# Mutating a minibinder against TsaE

The target is the tRNA threonylcarbamoyladenosine biosynthesis protein TsaE from Flavobacteriaceae.

Target sequence: MFKYHLSEVKDIAEKLIQKVSSNVLLFDGSMGSGKTTLIKAIVKCLGSEDEVSSPTFSIVNEYQIANGQKVYHFDLYRLESLREALDFGIEDYLSSGSWCLIEWPDILKDYLDTDYDVIELNINEDQSRSLKLKFNQHNNTPNHVL

Starting binder sequence: MADVNAVIRPIEPDEPRFNVFFYIEPGGQRQLHKERAELPLPDDPANAALYEREARRLARHFVGPGVPIRLRVRLVR

Co-folded model of the target and the binder:
Amino acid sequence: MFKYHLSEVKDIAEKLIQKVSSNVLLFDGSMGSGKTTLIKAIVKCLGSEDEVSSPTFSIVNEYQIANGQKVYHFDLYRLESLREALDFGIEDYLSSGSWCLIEWPDILKDYLDTDYDVIELNINEDQSRSLKLKFNQHNNTPNHVL
Amino acid sequence: MADVNAVIRPIEPDEPRFNVFFYIEPGGQRQLHKERAELPLPDDPANAALYEREARRLARHFVGPGVPIRLRVRLVR
């Protein structure tokens, strides 16, 4: 668990990257909790020199990092269902081995069968943020469906 | 010239309501966008031109004015 002010977000992004157990990160938090600010810091810490701000209403933004690797930033806020995510091919992104940073992940909650981490952000009364990192390891138990 | 791939998918069977997913690369950075469209059902081949026309109209929002669009449209049933 981390407590930080937004001015410290670069340091928090660096520490978080060292602690995550998956390249698939789900970001939980209310509007204005700083999810996008943290994601931008993470993209920069991973080595992208691409422009990280986007003026468009895109569902997925792709960022280039070293060795042909990529970071995919998803904003699922405007999706109405899991089917729409499957329709645009989210499974291909999730299985790519690239970083997947997912805002508004609720429509995926019961679907994901890969390992992922959850980053919970809350706003404190002094305008600092509290960050909890939760690990979700699906493949720790055998999953043989009859 | 902007290359745009548009994938048109029905929201509900046999209803004239569709999601249009746009895959574009402005400045070499890939983006995915979604719009909704009311389009005739795909049971008449004459409707193919309507799908392309509507996809081009919607793609203009993401490409901007004055840039020619090279459009590829795929309808998924």

All structures and changes in binding described here are computed predictions, with none measured in the lab.

## Arginine 9 to histidine

This mutation in the binder's first strand makes the modelled interaction stronger, and it is kept. Arg9 rests against target Asp87 and hydrogen-bonds to its backbone, whereas the shorter His9 keeps only the packing. Binder Gln29 also loses its hydrogen bond to the backbone of target Glu62, so the contacts do not explain the gain.

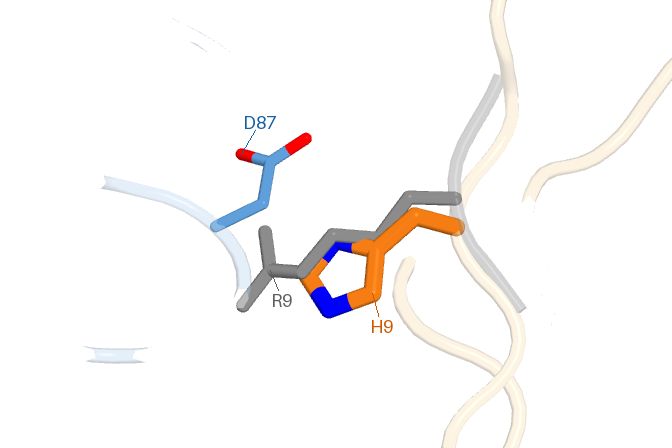
Arginine 9 to histidine beside target Asp87, with the old side chain gray, the new one orange and the target blue. The close-ups each come from a single predicted structure, whose polar contacts are dashed; the description keeps to bonds found in a majority of the models.

## Histidine 9 to tyrosine, glutamine 29 to asparagine, leucine 32 to alanine, arginine 36 to tryptophan

The modelled interaction gets much weaker, and the binder can no longer be placed reliably. In the best design so far, Leu32 on the third strand pairs its backbone with target Ile59 and Val60 and packs against both and Phe88. Binder Arg36 forms salt bridges with target Glu80 and Glu84. Losing hydrophobic bulk or positive charge could each hurt, but their effects cannot be separated here.

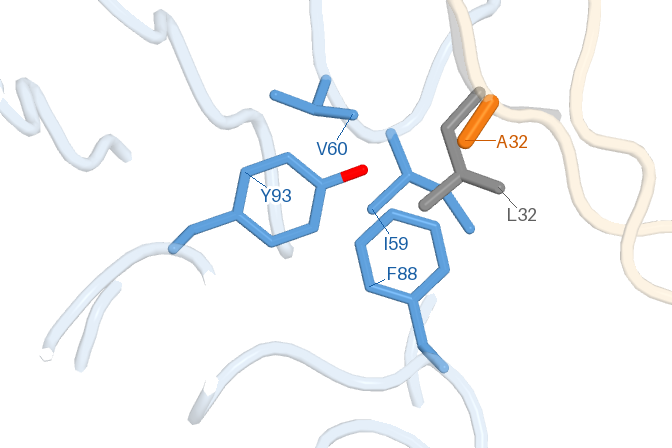
Leucine 32 to alanine, with target Ile59, Val60, Phe88 and Tyr93.

## Asparagine 19 to histidine

On its own, this second-strand mutation greatly weakens the modelled interaction and leaves the binding arrangement uncertain. Asn19 only grazes target Glu84, which hardly accounts for such a loss. A ring may simply fit poorly where the small amide sits.

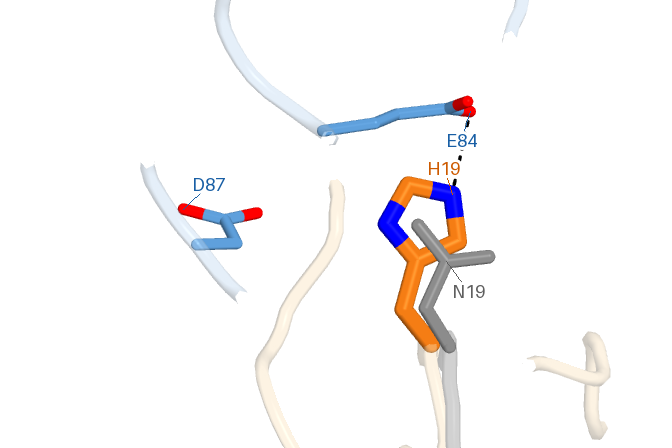
Asparagine 19 to histidine near target Glu84 and Asp87.

## Glutamine 29 to valine

With valine at this third-strand position, the modelled interaction gets stronger, and the mutation is carried forward. Gln29 lies against target Tyr63, while Val29 touches both Tyr63 and Asp50. Valine's branched side chain favors strand geometry, so it may steady this segment as well as extend its packing.

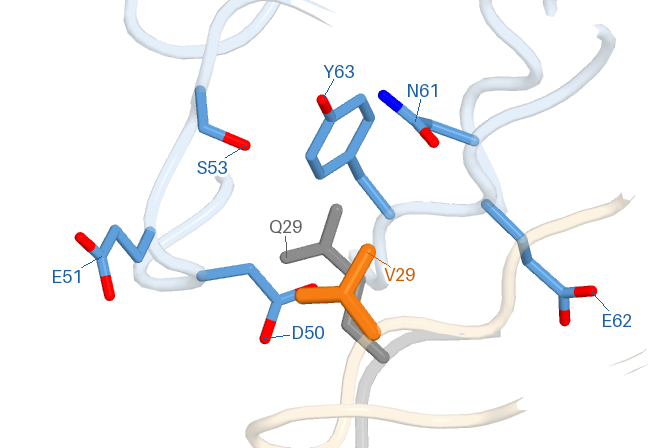
Glutamine 29 to valine, with target Asp50, Asn61, Glu62 and Tyr63.

## Asparagine 19 to histidine, histidine 33 to tyrosine, arginine 36 to histidine, histidine 61 to tryptophan

This variant has a far weaker modelled interaction and no dependable placement. Beforehand, binder Asn19 hydrogen-bonds to target Glu84, and binder Arg36 pairs with target Glu80. Binder His33 packs against target Phe57 and Ser58 and bonds to their backbones, while His61 in the binder's helix also touches Phe57. Histidine at 19 is already harmful alone, so the result says little about the other mutations.

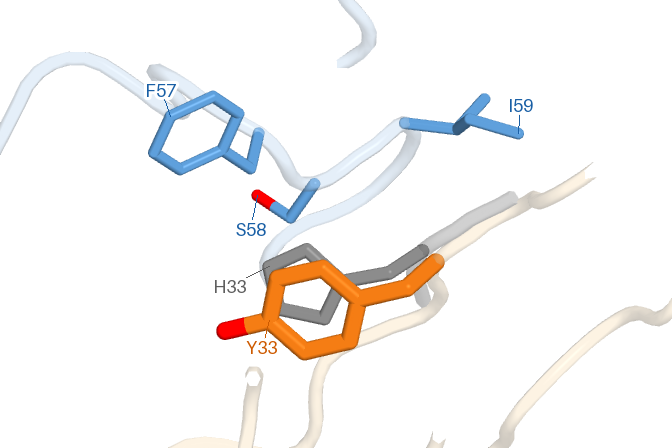
Histidine 33 to tyrosine beside target Phe57, Ser58 and Ile59.

## Glycine 27 to asparagine, leucine 32 to isoleucine

Together these strengthen the modelled interaction, and both enter the best design so far. Binder position 27, in a loop, has no lasting target contact either way. Ile32 preserves the backbone pairing and the packing against target Val60 and Phe88, but trades packing against Ile59 for Tyr93. Binder Phe21 now reaches Ile59 instead. Rearranged hydrophobic packing may explain the gain, although the loop could contribute.

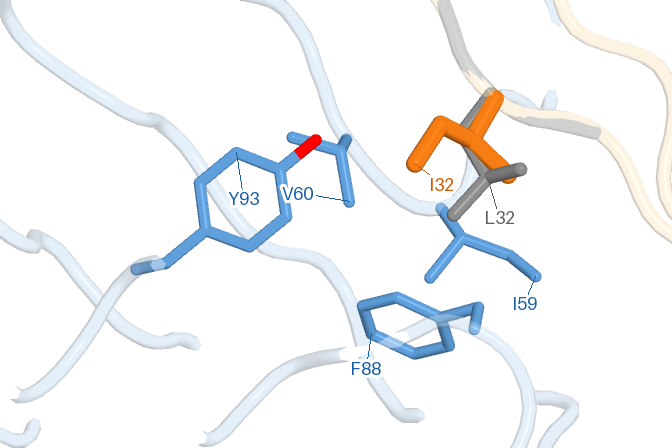
Leucine 32 to isoleucine among target Ile59, Val60, Phe88 and Tyr93.

## Phenylalanine 21 to tyrosine, tyrosine 23 to lysine, arginine 36 to leucine

The modelled interaction weakens sharply. On the second strand, Tyr21 retains phenylalanine's contacts with target Ile59, Asp87 and Phe88 but loses Glu84, and Lys23 gives up tyrosine's faint contact with Asp87 and Phe88. Uncharged Leu36 cannot replace arginine's salt bridges to target Glu80 and Glu84, a plausible part of the loss.

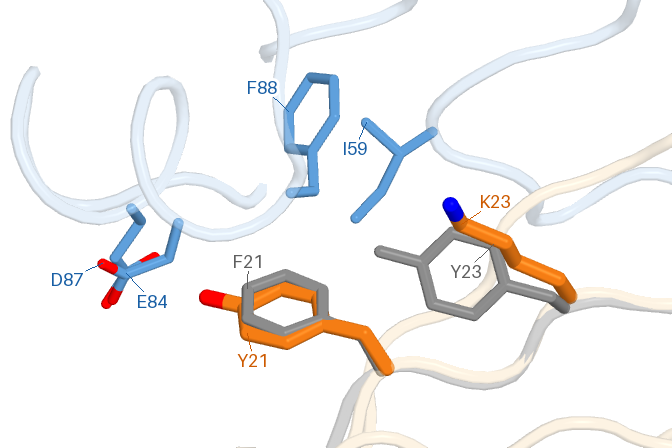
Phenylalanine 21 to tyrosine and tyrosine 23 to lysine, with target Ile59, Glu84, Asp87 and Phe88.

## Phenylalanine 21 to methionine, lysine 34 to methionine

The modelled interaction stays about the same, and neither mutation is kept. Met21 touches only target Phe88. On the third strand, Met34 replaces lysine's salt bridge to target Glu84 with packing, while still touching Ile59 and hydrogen-bonding to Arg78. Binder Arg36 gains contacts with target Arg78 and Glu80, which may offset the losses. A positive charge at 34 appears dispensable.

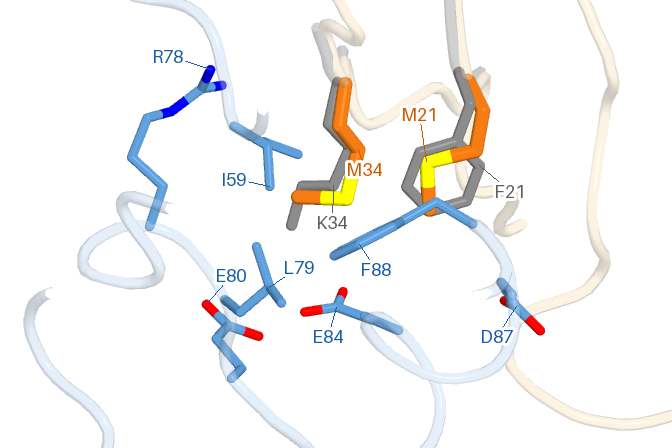
Phenylalanine 21 and lysine 34 to methionine, with target Ile59, Arg78, Glu84 and Phe88.

## Phenylalanine 21 to tryptophan, isoleucine 32 to leucine, lysine 34 to leucine

A stronger modelled interaction makes this variant the best design so far. The larger Trp21 reaches target Leu79 and keeps Glu84 and Phe88, though it leaves Ile59 and Asp87. The restored Leu32 returns from target Tyr93 to Ile59. Leu34 gives up the salt bridge to target Glu84 but lies against Ile59 and bonds through its backbone to Arg78.

Binder Arg36 adds packing against target Glu80 and a hydrogen bond to the backbone of Arg78, despite approaching that residue's positive charge. The mutations may together cover the target's hydrophobic patch more fully.

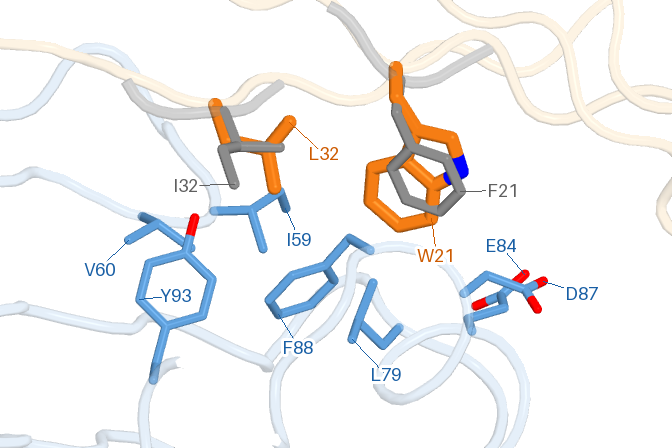
Isoleucine 32 to leucine and phenylalanine 21 to tryptophan, with target Ile59, Val60, Leu79 and Phe88.

## Glutamine 31 to threonine, proline 42 to alanine, histidine 61 to arginine

Here the modelled interaction gets weaker. Either residue at binder position 31 only brushes target Ser58, Val60 and Asn61, while loop position 42 and helix position 61 of the binder make no stable contact. The effect may be indirect: binder Val29 loses its packing against target Asp50 and Tyr63, although binder Tyr23 gains a hydrogen bond to the backbone of target Phe88.

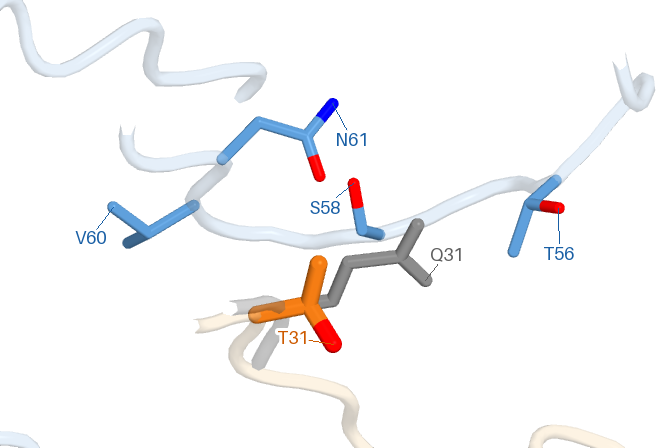
Glutamine 31 to threonine near target Thr56, Ser58, Val60 and Asn61.

## Asparagine 27 to tyrosine

This single loop mutation makes the modelled interaction much weaker, with no trustworthy bound arrangement. Asn27 has no persistent target contact, so lost contacts offer no explanation. Asparagine and the original glycine both tolerate unusual turn conformations, which tyrosine may adopt less readily.

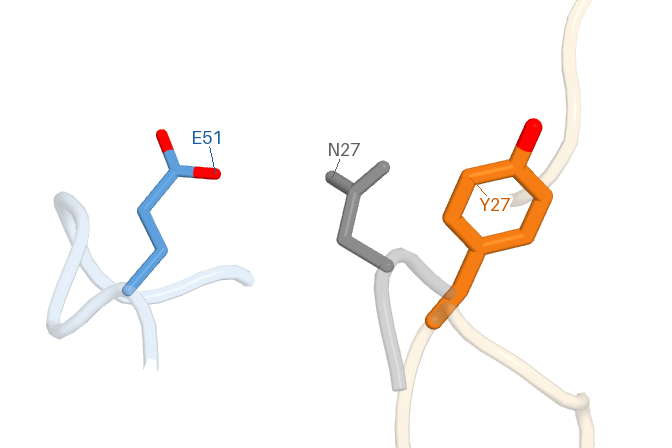
Asparagine 27 to tyrosine near target Glu51, overlaid on the earlier design's pose.

## Proline 10 to glutamate, glutamine 31 to threonine, leucine 32 to glutamine, leucine 34 to glutamate

The modelled interaction becomes far weaker, and the binder's position is unresolved. Binder Pro10 only skims target Arg83, and binder Gln31 is similarly peripheral, but both leucines pack against target Ile59. Polar replacements probably suit that hydrophobic surface poorly, and Glu34 could also repel target Glu84.

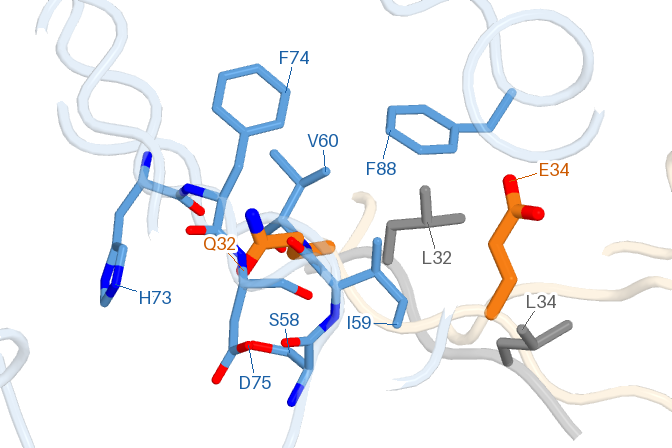
Leucine 32 to glutamine and leucine 34 to glutamate, overlaid on the earlier pose, with target Ile59, Val60 and Phe88.

## Isoleucine 8 to valine, isoleucine 24 to leucine, asparagine 27 to glycine, isoleucine 69 to leucine

A much weaker modelled interaction follows, and the binder shifts on the target. None of these residues holds a target contact before or after. Positions 8, 24 and 69 lie on the first, second and fourth strands, so even conservative changes there might, with the altered loop, reshape the binder's sheet.

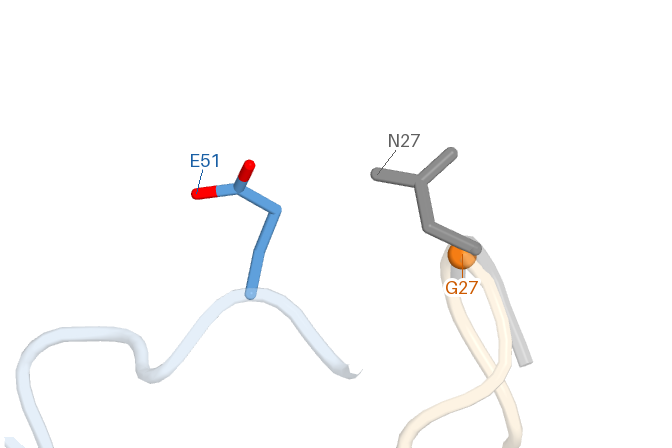
Asparagine 27 to glycine, with target Glu51.

## Arginine 36 to tyrosine

Changing this third-strand residue alone weakens the modelled interaction greatly. Arg36 forms a salt bridge with target Glu84, lies against Glu80 and hydrogen-bonds to the backbone of Arg78. Tyr36 sustains none of these contacts. This acidic patch appears to favor a long, positive side chain, consistent with the large losses in variants carrying tryptophan, histidine or leucine here.

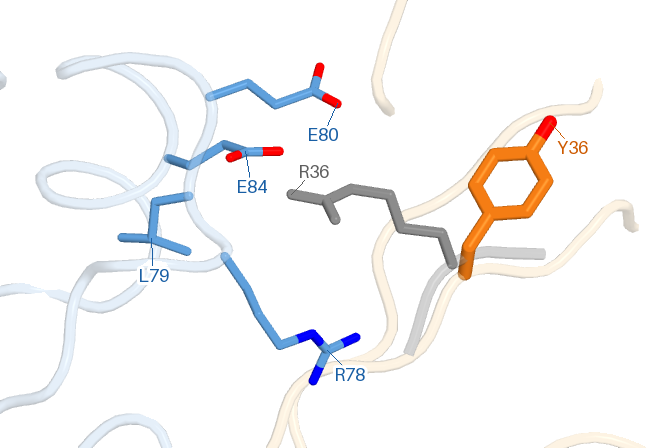
Arginine 36 to tyrosine beside target Arg78, Leu79, Glu80 and Glu84.

## Tyrosine 23 to histidine, tyrosine 51 to phenylalanine

These leave the modelled interaction essentially unchanged and are not adopted. His23 loses only tyrosine's glancing contact with target Phe88, and position 51 in the binder's helix has no steady contact to lose. Binder Arg30 comes near the similarly charged target Lys70 without an evident net cost.

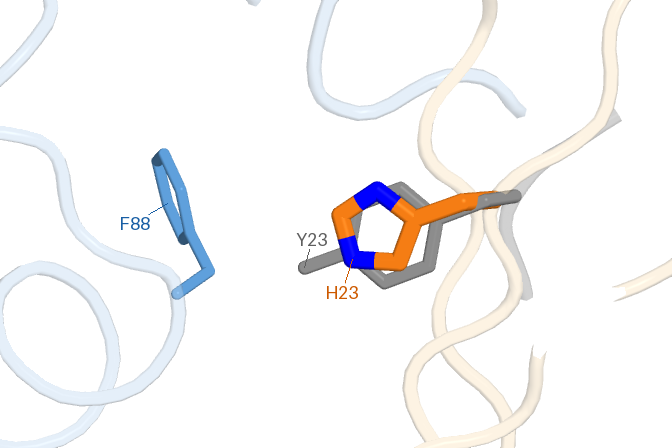
Tyrosine 23 to histidine near target Phe88.

## Glutamate 12 to glycine, tryptophan 21 to phenylalanine, glutamine 31 to methionine, histidine 33 to glutamine

The modelled interaction is weaker than in the best design so far. Phe21 keeps target Phe88 and gains Asp87, but loses tryptophan's contacts with Leu79 and Glu84. Gln33 exchanges target Thr56 for Phe57 and adds a hydrogen bond to the Ser58 backbone. Binder loop position 12 stays out of contact, and position 31 remains marginal. The smaller ring at 21 is a plausible cause, though it is not tested alone.

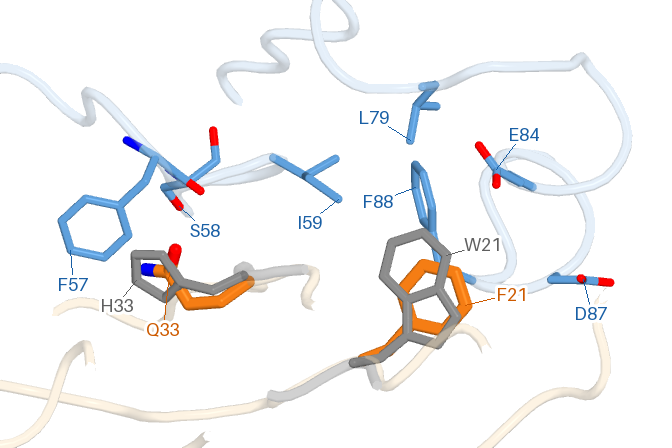
Tryptophan 21 to phenylalanine and histidine 33 to glutamine, with target Phe57, Ser58, Leu79 and Phe88.

## Tyrosine 23 to arginine, proline 26 to arginine, glycine 64 to aspartate, arginine 70 to glutamate

The modelled interaction grows stronger, and all four mutations are carried forward. Where Tyr23 scarcely meets target Phe88, Arg23 hydrogen-bonds to its backbone and to target Tyr93. Binder Val29 adds packing against target Asn61, and binder Arg30 approaches target Lys70. Arginine's reach and hydrogen-bond donors offer a likely explanation, but binder positions 26, 64 and 70 could contribute despite having no consistent target contact.

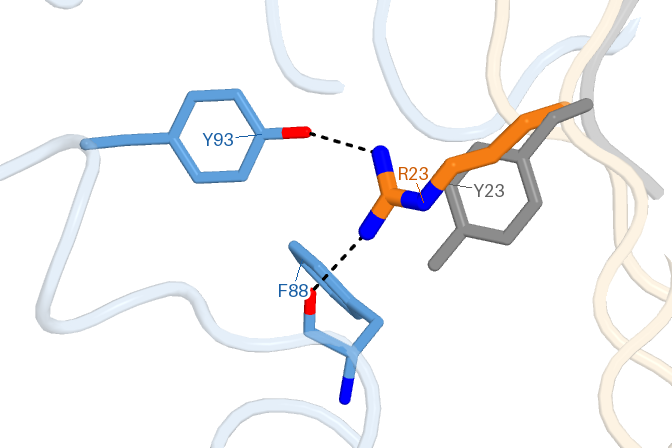
Tyrosine 23 to arginine, with target Phe88 and Tyr93.

## Histidine 9 to arginine, tryptophan 21 to phenylalanine, histidine 33 to tyrosine

This combination weakens the modelled interaction. Binder position 9 still touches target Asp87. Tyr33 extends beyond target Ser58 to Thr56 and Phe57 and hydrogen-bonds to Ser54, while binder Gln31 and Arg36 also gain polar contacts.

However, Phe21 gives up target Ile59, Leu79 and Glu84 while gaining Asp87. Binder Arg23 loses its bond to target Tyr93, and binder Val29 leaves target Asn61 and Tyr63. These losses seem to outweigh the additions.

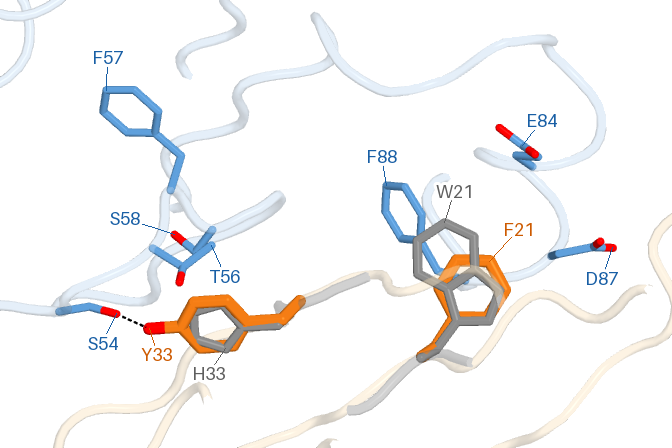
Tryptophan 21 to phenylalanine and histidine 33 to tyrosine, with target Ser54, Phe57, Asp87 and Phe88.

## Isoleucine 11 to valine, valine 29 to methionine, glutamine 31 to proline

The modelled interaction gets far weaker, and no reliable complex emerges. In the best design so far, loop residue Ile11 bonds through its backbone to target Arg83, and binder Val29 sits against target Asp50, Asn61 and Tyr63. Binder Gln31 makes little contact, but both its neighbors pair with the target's strand. Proline lacks a backbone NH and fits strands poorly, so it may disrupt that pairing, though the other mutations could share the blame.

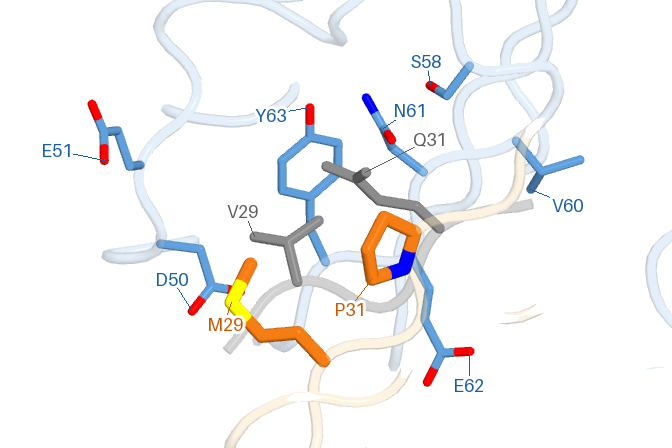
Valine 29 to methionine and glutamine 31 to proline, overlaid on the earlier pose, with target Asp50, Val60, Asn61 and Tyr63.

## The final design and what TsaE favors

The best design overall is the variant that introduces Arg23, Arg26, Asp64 and Glu70, and it inherits His9, Trp21, Asn27, Val29 and Leu34. Its modelled interaction is much stronger than the starting design's, and its interface is predicted with confidence.

Final binder sequence: MADVNAVIHPIEPDEPRFNVWFRIERNGVRQLHLERAELPLPDDPANAALYEREARRLARHFVDPGVPIELRVRLVR

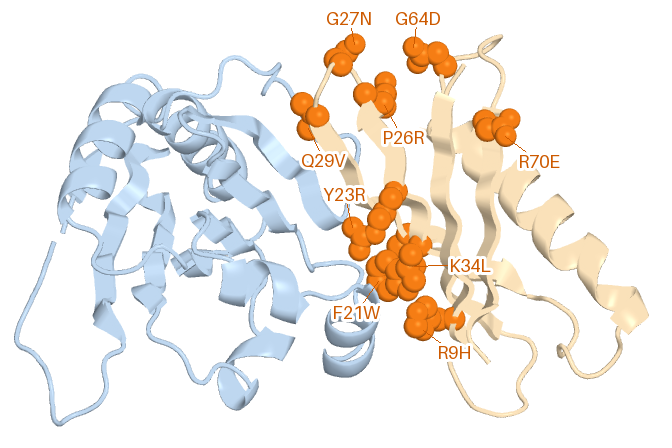
The final complex, with the target pale blue, the binder pale orange and side chains that differ from the start as orange spheres.

The predictions favor a binder strand that pairs with the target's own, through backbone bonds from binder Arg30 to target Glu62 and from binder Leu32 to target Ile59 and Val60. Around it, they favor hydrophobic cover for target Ile59, Val60, Leu79 and Phe88: tryptophan at 21, leucine or isoleucine at 32 and leucine at 34, all supported by combined mutations. Single mutations support valine at 29, beside target Tyr63, and histidine at 9, against target Asp87.

Among polar contacts, the clearest preference is for arginine at 36, facing target Glu80 and Glu84. The predictions also favor keeping the small asparagine at 19 near target Glu84 and, less certainly, arginine at 23 to reach target Phe88 and Tyr93.

They argue against histidine at 19, tyrosine at 27 and replacing Arg36. Combined mutations also suggest avoiding small or polar residues at 32, negative charge at 34 and proline within the pairing strand.